The target, a cupredoxin-like domain-containing protein from Alicyclobacillus (possibly just one domain of it): MPRWMAAAAVCLVCVFPANAEAAARTVEIQATDQGFVPANVIAMVDQPIHLHVVNKGTRVHQFSIPFYRIFSRNLGPGEVTDIEFAPWTQGRYEMASDPGGNMSPEFRGWFIVTDQK

The starting binder, a nanobody of 118 residues: QVQLVESGGGLVRPGGSLRLSCAASGSTFGIFMMGWYRQAPGKQRELVARIKNDGSIKYADSVKGRFTISRDNAKNAVYLQMNSLKPEDTAVYYCNARSYEDNHKQYWGQGTQVTVSS

This is the structural model for those sequences.
Amino acid sequence: MPRWMAAAAVCLVCVFPANAEAAARTVEIQATDQGFVPANVIAMVDQPIHLHVVNKGTRVHQFSIPFYRIFSRNLGPGEVTDIEFAPWTQGRYEMASDPGGNMSPEFRGWFIVTDQK
Amino acid sequence: QVQLVESGGGLVRPGGSLRLSCAASGSTFGIFMMGWYRQAPGKQRELVARIKNDGSIKYADSVKGRFTISRDNAKNAVYLQMNSLKPEDTAVYYCNARSYEDNHKQYWGQGTQVTVSS
Repeated sequence: MPRWMAAAAVCLVCVFPANAEAAARTVEIQATDQGFVPANVIAMVDQPIHLHVVNKGTRVHQFSIPFYRIFSRNLGPGEVTDIEFAPWTQGRYEMASDPGGNMSPEFRGWFIVTDQK
Repeated sequence: QVQLVESGGGLVRPGGSLRLSCAASGSTFGIFMMGWYRQAPGKQRELVARIKNDGSIKYADSVKGRFTISRDNAKNAVYLQMNSLKPEDTAVYYCNARSYEDNHKQYWGQGTQVTVSS
């Protein structure tokens, strides 16, 4: 009977939720009018990280990590950018808000890449 | 834009071998690094191996001596030879490419399942 085949199809739909879908740890970063919160972000070398950046200020801000050639668009108040990557070089790297694009950032923080487990 | 197409996954017994392949197409000019990551159920994605344009290579400690990464620069393709496979190598394997273009964009394939089981 065709009805038995429909039950099998329903079982196939249920197979996927148990797979680990967390490809990357998410770090929330607020760009305020005074600076980044948190001002220091720690990442592991070669491990994917997801940066969820929100402009919580009243002015236009931006998010960049110039060593990794990461430059967001300008962010108006309440706007968000999402950046996912796996850093490949250990060190302390500047993260900055430079909405003018003139290499004179309004404020800075640190993106710290470590190999500690 | 870069597209990555993976192949070579499957089911294999412990001690067996598999060879994964990944080819990049599209705007491949800026690609300087390709590699393989894997993700087991309930775990975060981890590096397996990567190779730069200059031929420099990094392996995860858990696969060193058993896995070999290689590259065909003319095709923008990367390969992973996996020998002496263990049940703990069971994961979805993802091809990764990194480009100087597109704001240091990283590209991922869909993944290919590798299952090592009796």

The site on the target was mostly loop: A20 to A23, R25, V45, D46, P48, R69, I70 and A86 to W88, joined by helical Y68 and the strand residues E84 and F85. Numbering runs sequentially along each chain and follows no antibody scheme. Nothing was tested at the bench, so every structure and every effect on binding is a model's prediction.

Each mutant was made from the best design so far, called the template, and compared with it. The first template was the starting nanobody, which could not be placed on the target with confidence.

When Q106M was made in CDR3, predicted binding went up sharply. With glutamine there had been no reliable pose, whereas methionine lay against target P48, F85 and A86. These residues offer a largely nonpolar surface, which probably suited a flexible thioether better than an amide that needs hydrogen-bond partners. This mutant became the template.

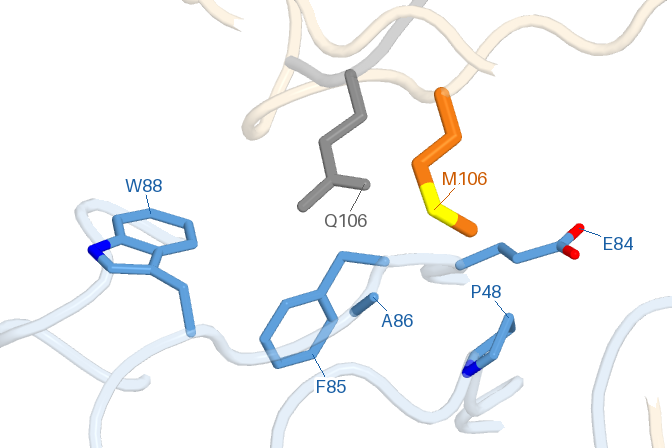
Q106M beside target P48, E84, F85, A86 and W88, with the old side chain in gray, the new one in orange and target residues in blue. The close-ups each come from a single predicted structure, whose polar contacts are dashed; the text follows the consensus of the predictions, so the two can differ.

After D102P and N103G, both in CDR3, modelled affinity was greatly improved. Position 102 made no steady contact before or after, and glycine gave up N103's packing on target I70 and its hydrogen bond to the target F71 backbone. Elsewhere, binder Y37 met target D46, binder K58 formed a salt bridge with target D115, and binder Y100 replaced H104 on target W88, while binder R50 lost its hold on D46. A proline-glycine pair favors turns and may have reshaped the loop, though neither substitution could be credited alone. Both were carried forward.

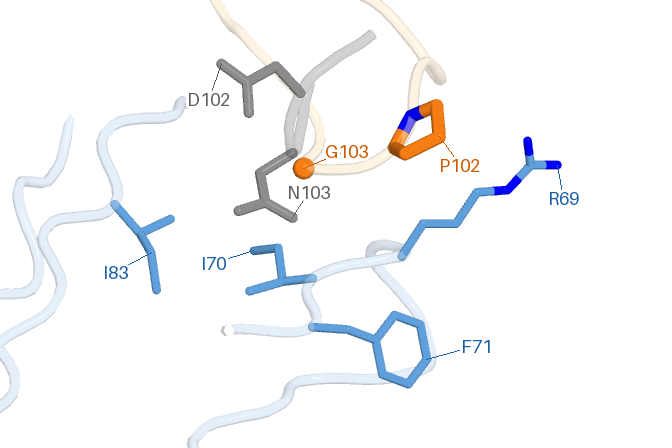
D102P and N103G with target R69, I70, F71 and I83.

For R50H in CDR2, the computed direction of binding was steeply downward. Arginine had only grazed target D46, and histidine hydrogen-bonded to it. Binder G103 also gained a backbone hydrogen bond with target R69, and binder H104 took Y100's place on target W88. These contacts did not explain the loss, though giving up a positive charge near an aspartate may have contributed. The template was kept.

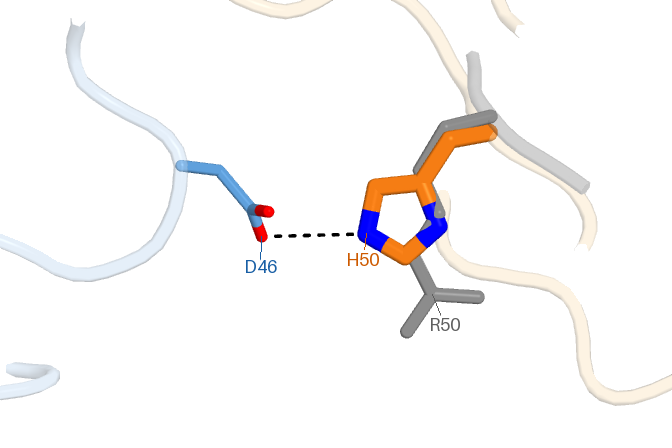
R50H next to target D46.

With M33I in CDR1 and E101S in CDR3 included, the binder was expected to outbind the template. Isoleucine packed on target W88, as methionine had, and position 101 had no stable contact in either form. Binder R50 regained its salt bridge to target D46, and binder Y100 traded packing on W88 for a backbone hydrogen bond to target R69. A stiffer side chain against the indole or the removal of a negative charge could have helped, but the two were not separated. Both entered the template.

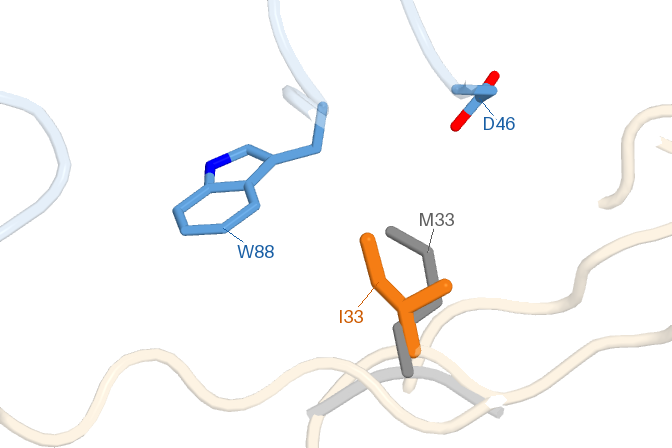
M33I with target D46 and W88.

Given I33V and Y100R, predicted binding dropped a long way. Valine, one carbon shorter than isoleucine, no longer held contact with target W88. Arginine at 100 packed on that tryptophan but lacked the backbone bond to target R69. Binder H104 picked up target W88 and the Y68 backbone, while binder F32 left W88 and binder Y37 and R98 stopped packing on target D46. Either substitution could have been responsible, and neither was kept.

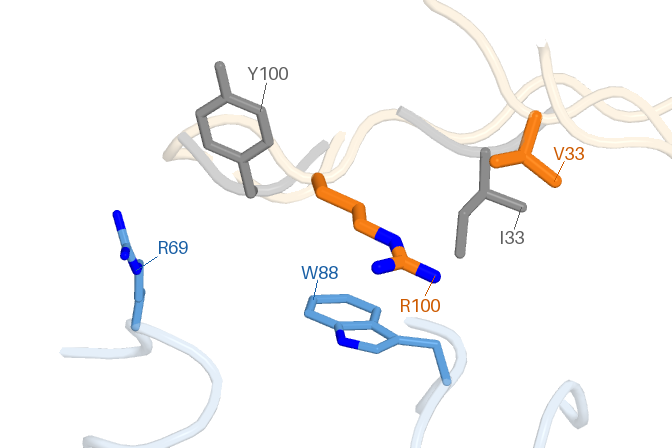
I33V and Y100R with target R69 and W88.

When Y100R was paired with M106R, modelled binding went far down. The template's backbone bond from Y100 to target R69 and its M106 packing on target E84, F85 and A86 gave way to a complex with no dependable pose. A charged group was plausibly a poor match for the mostly nonpolar patch at 106, even with E84 nearby, but the change at 100 confounded that reading.

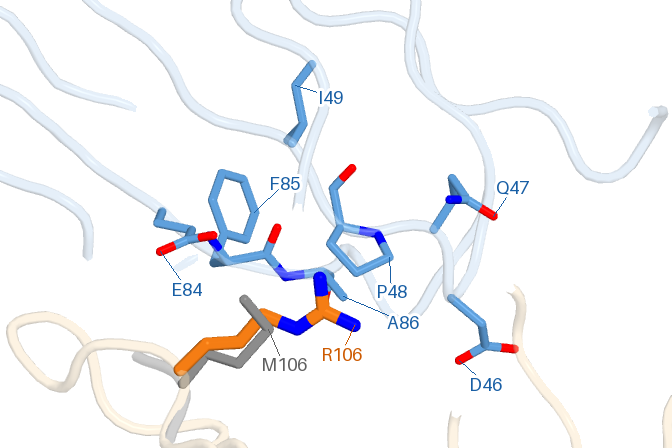
M106R, laid onto the template's pose, with target D46, Q47, P48, I49, E84, F85 and A86.

After M106F, computed affinity was much reduced. Phenylalanine retained methionine's contacts with target E84, F85 and A86 and added P48. However, binder R50 lost its salt bridge to target D46, and binder R98 stopped packing on D46 and A86. The rigid ring may have fitted its own patch at the expense of these other contacts, so methionine stayed.

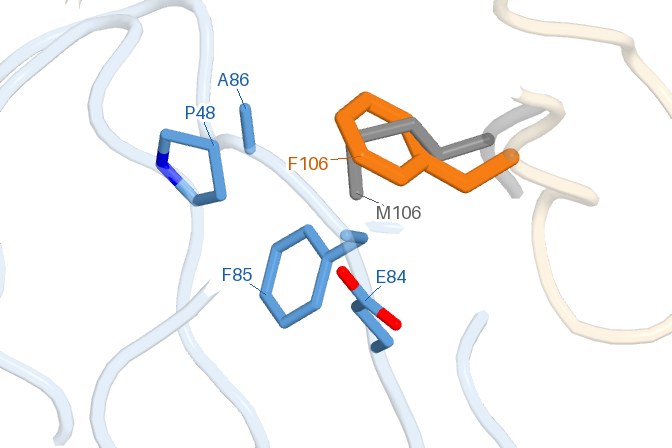
M106F against target P48, E84, F85 and A86.

For I33L with Y100K, the predicted trend in binding was strongly downward. Leucine only brushed target W88, where isoleucine had packed, and lysine only brushed target R69, where tyrosine had made a backbone bond. Binder R50 gained packing on target D46, but binder K58 lost its bridge to target D115 and binder R98 its bond to the target P87 backbone. Altered branching at 33 and like charges near R69 were both possible causes. The pair was discarded.

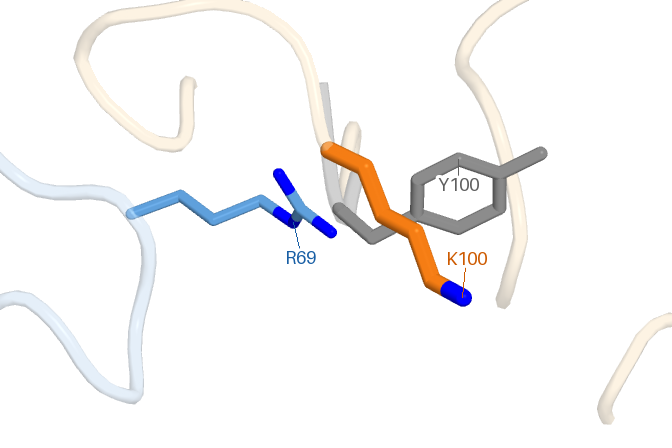
Y100K near target R69.

As long as it carried M106L, the binder was expected to fall far short of the template. Leucine packed on target P48, E84 and F85 but missed A86, and the pose shifted. Binder Y100 gained packing on target R69, and binder H104 on target I70 and F85. Lost were binder Q39's bond to the target A22 backbone, binder K58's bridge to target D115 and binder R98's packing on target D46. Similar size and hydrophobicity were apparently not enough to replace methionine.

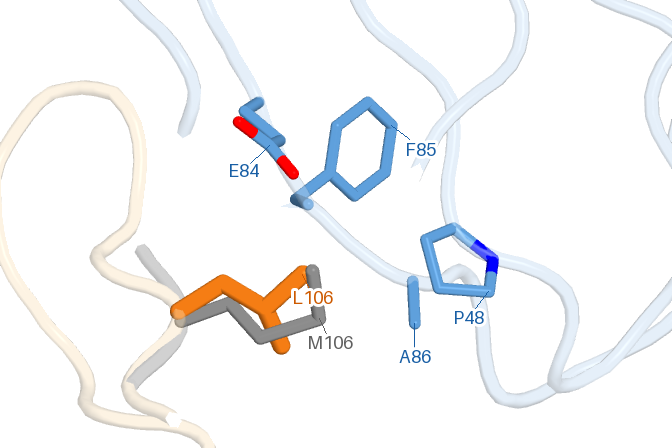
M106L with target P48, E84, F85 and A86, the old binder laid onto the new pose.

Given I33M and M106Q, which restored two starting residues, modelled binding dropped steeply. I33 had packed on target W88 and M106 on target E84, F85 and A86, but the mutant could not be docked reliably. Since earlier templates had held a pose with M33, the polar glutamine was the likelier cause. The template did not change.

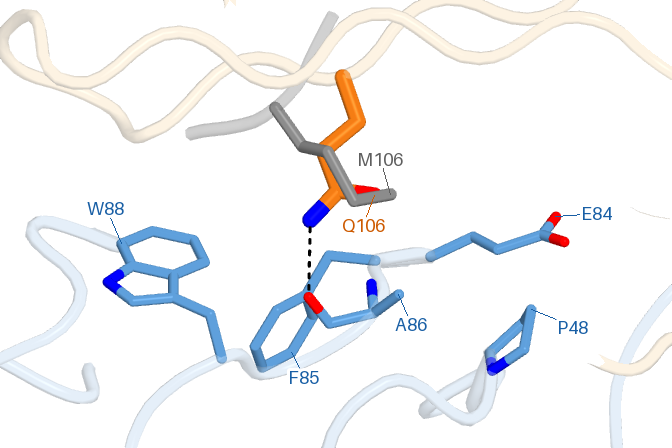
M106Q with target P48, E84, F85, A86 and W88.

When S99G and Y100L were made in CDR3, predicted binding went down heavily. Glycine lost serine's faint touch on target W88, and leucine kept only a marginal contact with target R69 in place of the backbone bond. Binder R98 let go of the target P87 backbone, and binder K105 of the target Y68 backbone and F85. Losses on both sides of the substitutions suggested a loosened or rearranged loop. Neither was retained.

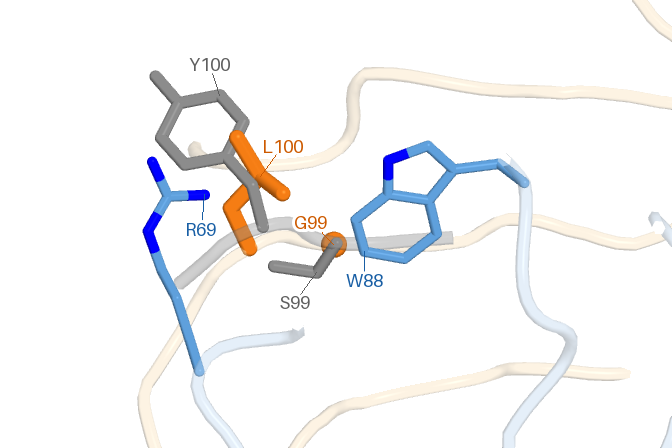
S99G and Y100L with target R69 and W88.

After Y100D and K105S, computed affinity was severely reduced. Aspartate lay against target W88 and made no backbone bond to target R69. K105 had bonded to the target Y68 backbone and packed on target I70 and F85, and the short serine did none of this. Binder H104 gained W88, but binder F32 lost it, binder R98 lost the target P87 backbone and binder M106 lost target A86. Lysine's reach probably mattered, although it was not tested alone. The template stood.

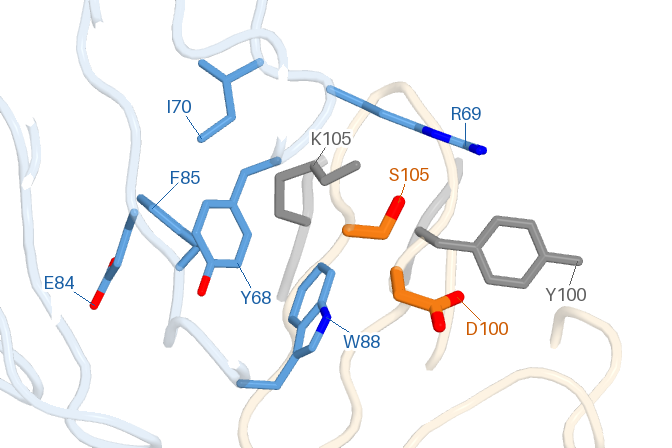
Y100D and K105S with target Y68, R69, I70, E84, F85 and W88.

For K58Y in CDR2, modelled binding headed sharply downward. Lysine had formed salt bridges with target D46 and D115, and with tyrosine no trustworthy pose remained. A neutral ring cannot make such ion pairs, which suggested a need for charge here, although bulk might also have interfered. Lysine was kept.

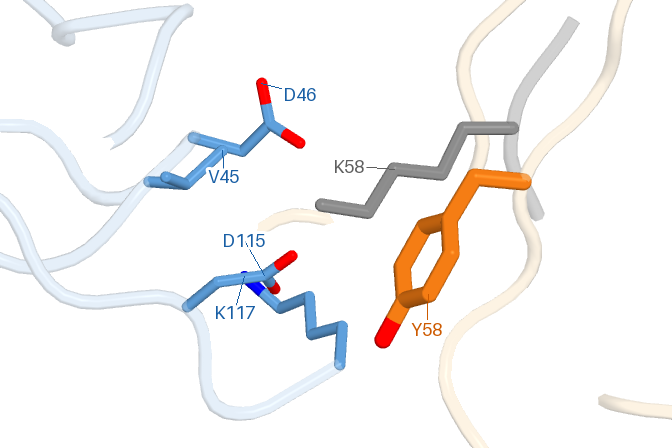
K58Y with target V45, D46, D115 and K117.

With M106I included, the binder was predicted to underperform the template badly. Isoleucine touched the same target residues as methionine, E84, F85 and A86, yet the pose moved. Binder R98 lost its packing on target D46 and its bond to the target P87 backbone. Binder Y100 exchanged its backbone bond to target R69 for packing, and binder H104 met target F85 and W88. Taken with leucine and phenylalanine, this implied that position 106 needed an unbranched, flexible chain.

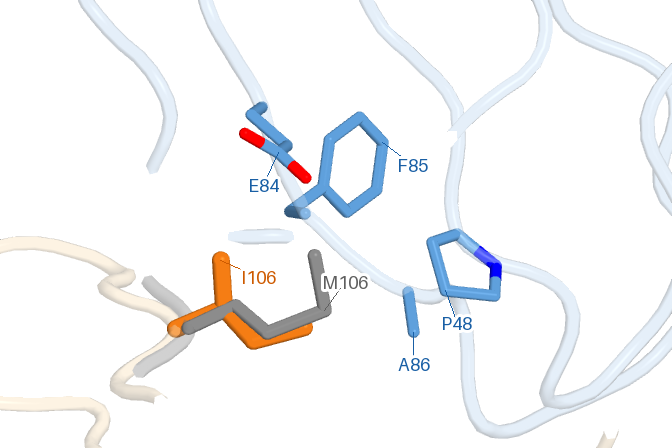
M106I against target P48, E84, F85 and A86.

Given K58Q, computed binding dropped a great deal. The salt bridges to target D46 and D115 again gave way to an unresolved pose. Glutamine is slim and can donate hydrogen bonds, so its failure alongside tyrosine pointed to the missing positive charge more than to crowding. The template was unchanged.

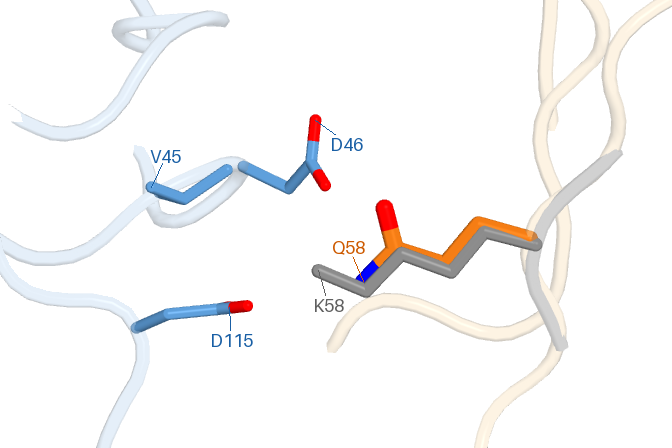
K58Q, laid onto the template's pose, with target V45, D46 and D115.

When H104V was made in CDR3, predicted binding went up. Neither histidine nor valine had a steady contact with the target. Binder Y100 returned to target W88 as binder F32 left it, and binder R50 lost its bridge to target D46. The contacts gave no clear reason for the gain, though a beta-branched residue might have steadied the loop. This mutant became the template.

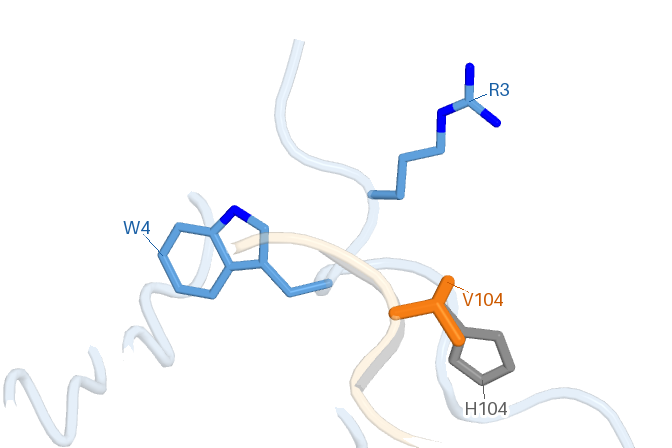
H104V with target R3 and W4, the old binder laid onto the new pose.

After R50M, modelled affinity was markedly reduced. Methionine packed on target D46, which arginine had scarcely reached, but the pose shifted. Binder I33 lost target W88, binder Y37 lost its packing on D46, and binder R98 lost the target P87 backbone. As with histidine, closer contact did not make up for replacing arginine, perhaps because its charge acted even without a steady salt bridge. Arginine stayed.

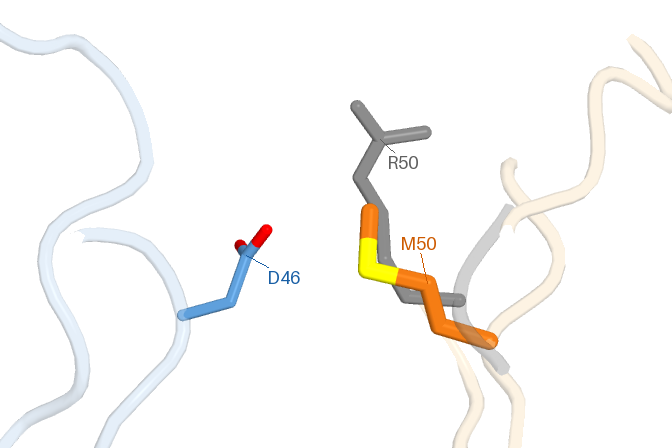
R50M next to target D46.

For S99Y with G103A, the predicted direction of binding was downward. Tyrosine lost serine's light contact with target W88, while alanine grazed target R69 where glycine had made no steady contact. Binder F32 regained W88, binder R50 bridged to target D46 and binder V104 met target F85. However, binder P102 left R69, and binder K105 left target I70 and the Y68 backbone. Either the added bulk or the loss of glycine's freedom may have bent the loop, and neither substitution was kept.

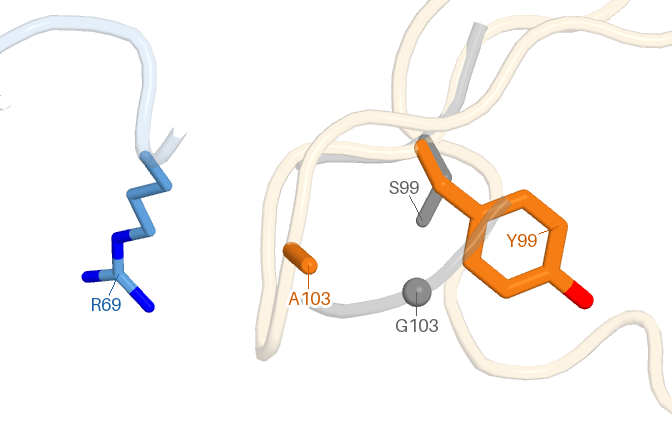
G103A and S99Y with target R69, the old binder laid onto the new pose.

With R98K in CDR3, the binder was expected to trail the template by a wide margin. Arginine had packed on target D46 and A86, formed a salt bridge with D46, and hydrogen-bonded to the target backbone at A86 and P87. Lysine merely packed on A86 and W88, in a shifted pose. Binder R50 and K58 gained contacts with D46 and binder F32 with W88, but binder Y100, P102 and K105 lost contacts with target W88, R69 and Y68, respectively. The charge was conserved, so the missing feature was probably the guanidinium group's ability to bond in several directions at once.

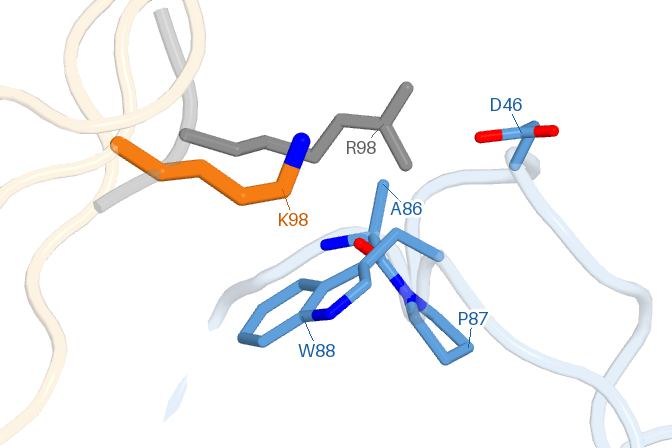
R98K with target D46, A86, P87 and W88.

The best design overall was therefore the H104V template, which also carried M33I, E101S, D102P, N103G and Q106M. It had a confidently modelled interface and was predicted to bind far better than the starting nanobody.

Its sequence: QVQLVESGGGLVRPGGSLRLSCAASGSTFGIFIMGWYRQAPGKQRELVARIKNDGSIKYADSVKGRFTISRDNAKNAVYLQMNSLKPEDTAVYYCNARSYSPGVKMYWGQGTQVTVSS

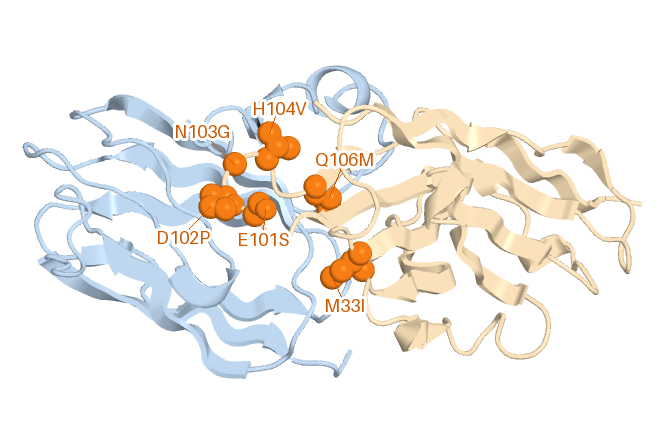
The final complex, with the target in pale blue, the binder in pale orange and the side chains that differ from the start as orange spheres.

The predictions favored positive charge around target D46. That meant arginine at binder 98, which also bonded to the target A86 and P87 backbone, lysine at binder 58 for a salt bridge, and arginine at binder 50 despite its intermittent contact. On the target patch of E84, F85 and A86, they favored the flexible, unbranched, nonpolar methionine at binder 106.

With support only from combined substitutions, they also favored isoleucine at binder 33 and tyrosine at 100 against target W88, and a long lysine at 105 reaching target Y68, I70 and F85. Proline, glycine and valine at binder 102 to 104 seemed to serve mainly through loop shape, with P102 resting on target R69. The binder's framework, never varied, completed the interface: Y37 and L47 lay on target D46, Y37 and W108 on P48, and R45 and W108 on A23, while Q39 bonded to the A22 backbone.

The predictions argued against removing the charge at binder 50 or 58, shortening R98 to lysine, and placing a polar, branched or aromatic side chain at 106. They also gave little reason to pursue a new local contact when it came at the cost of R98's hold on the target.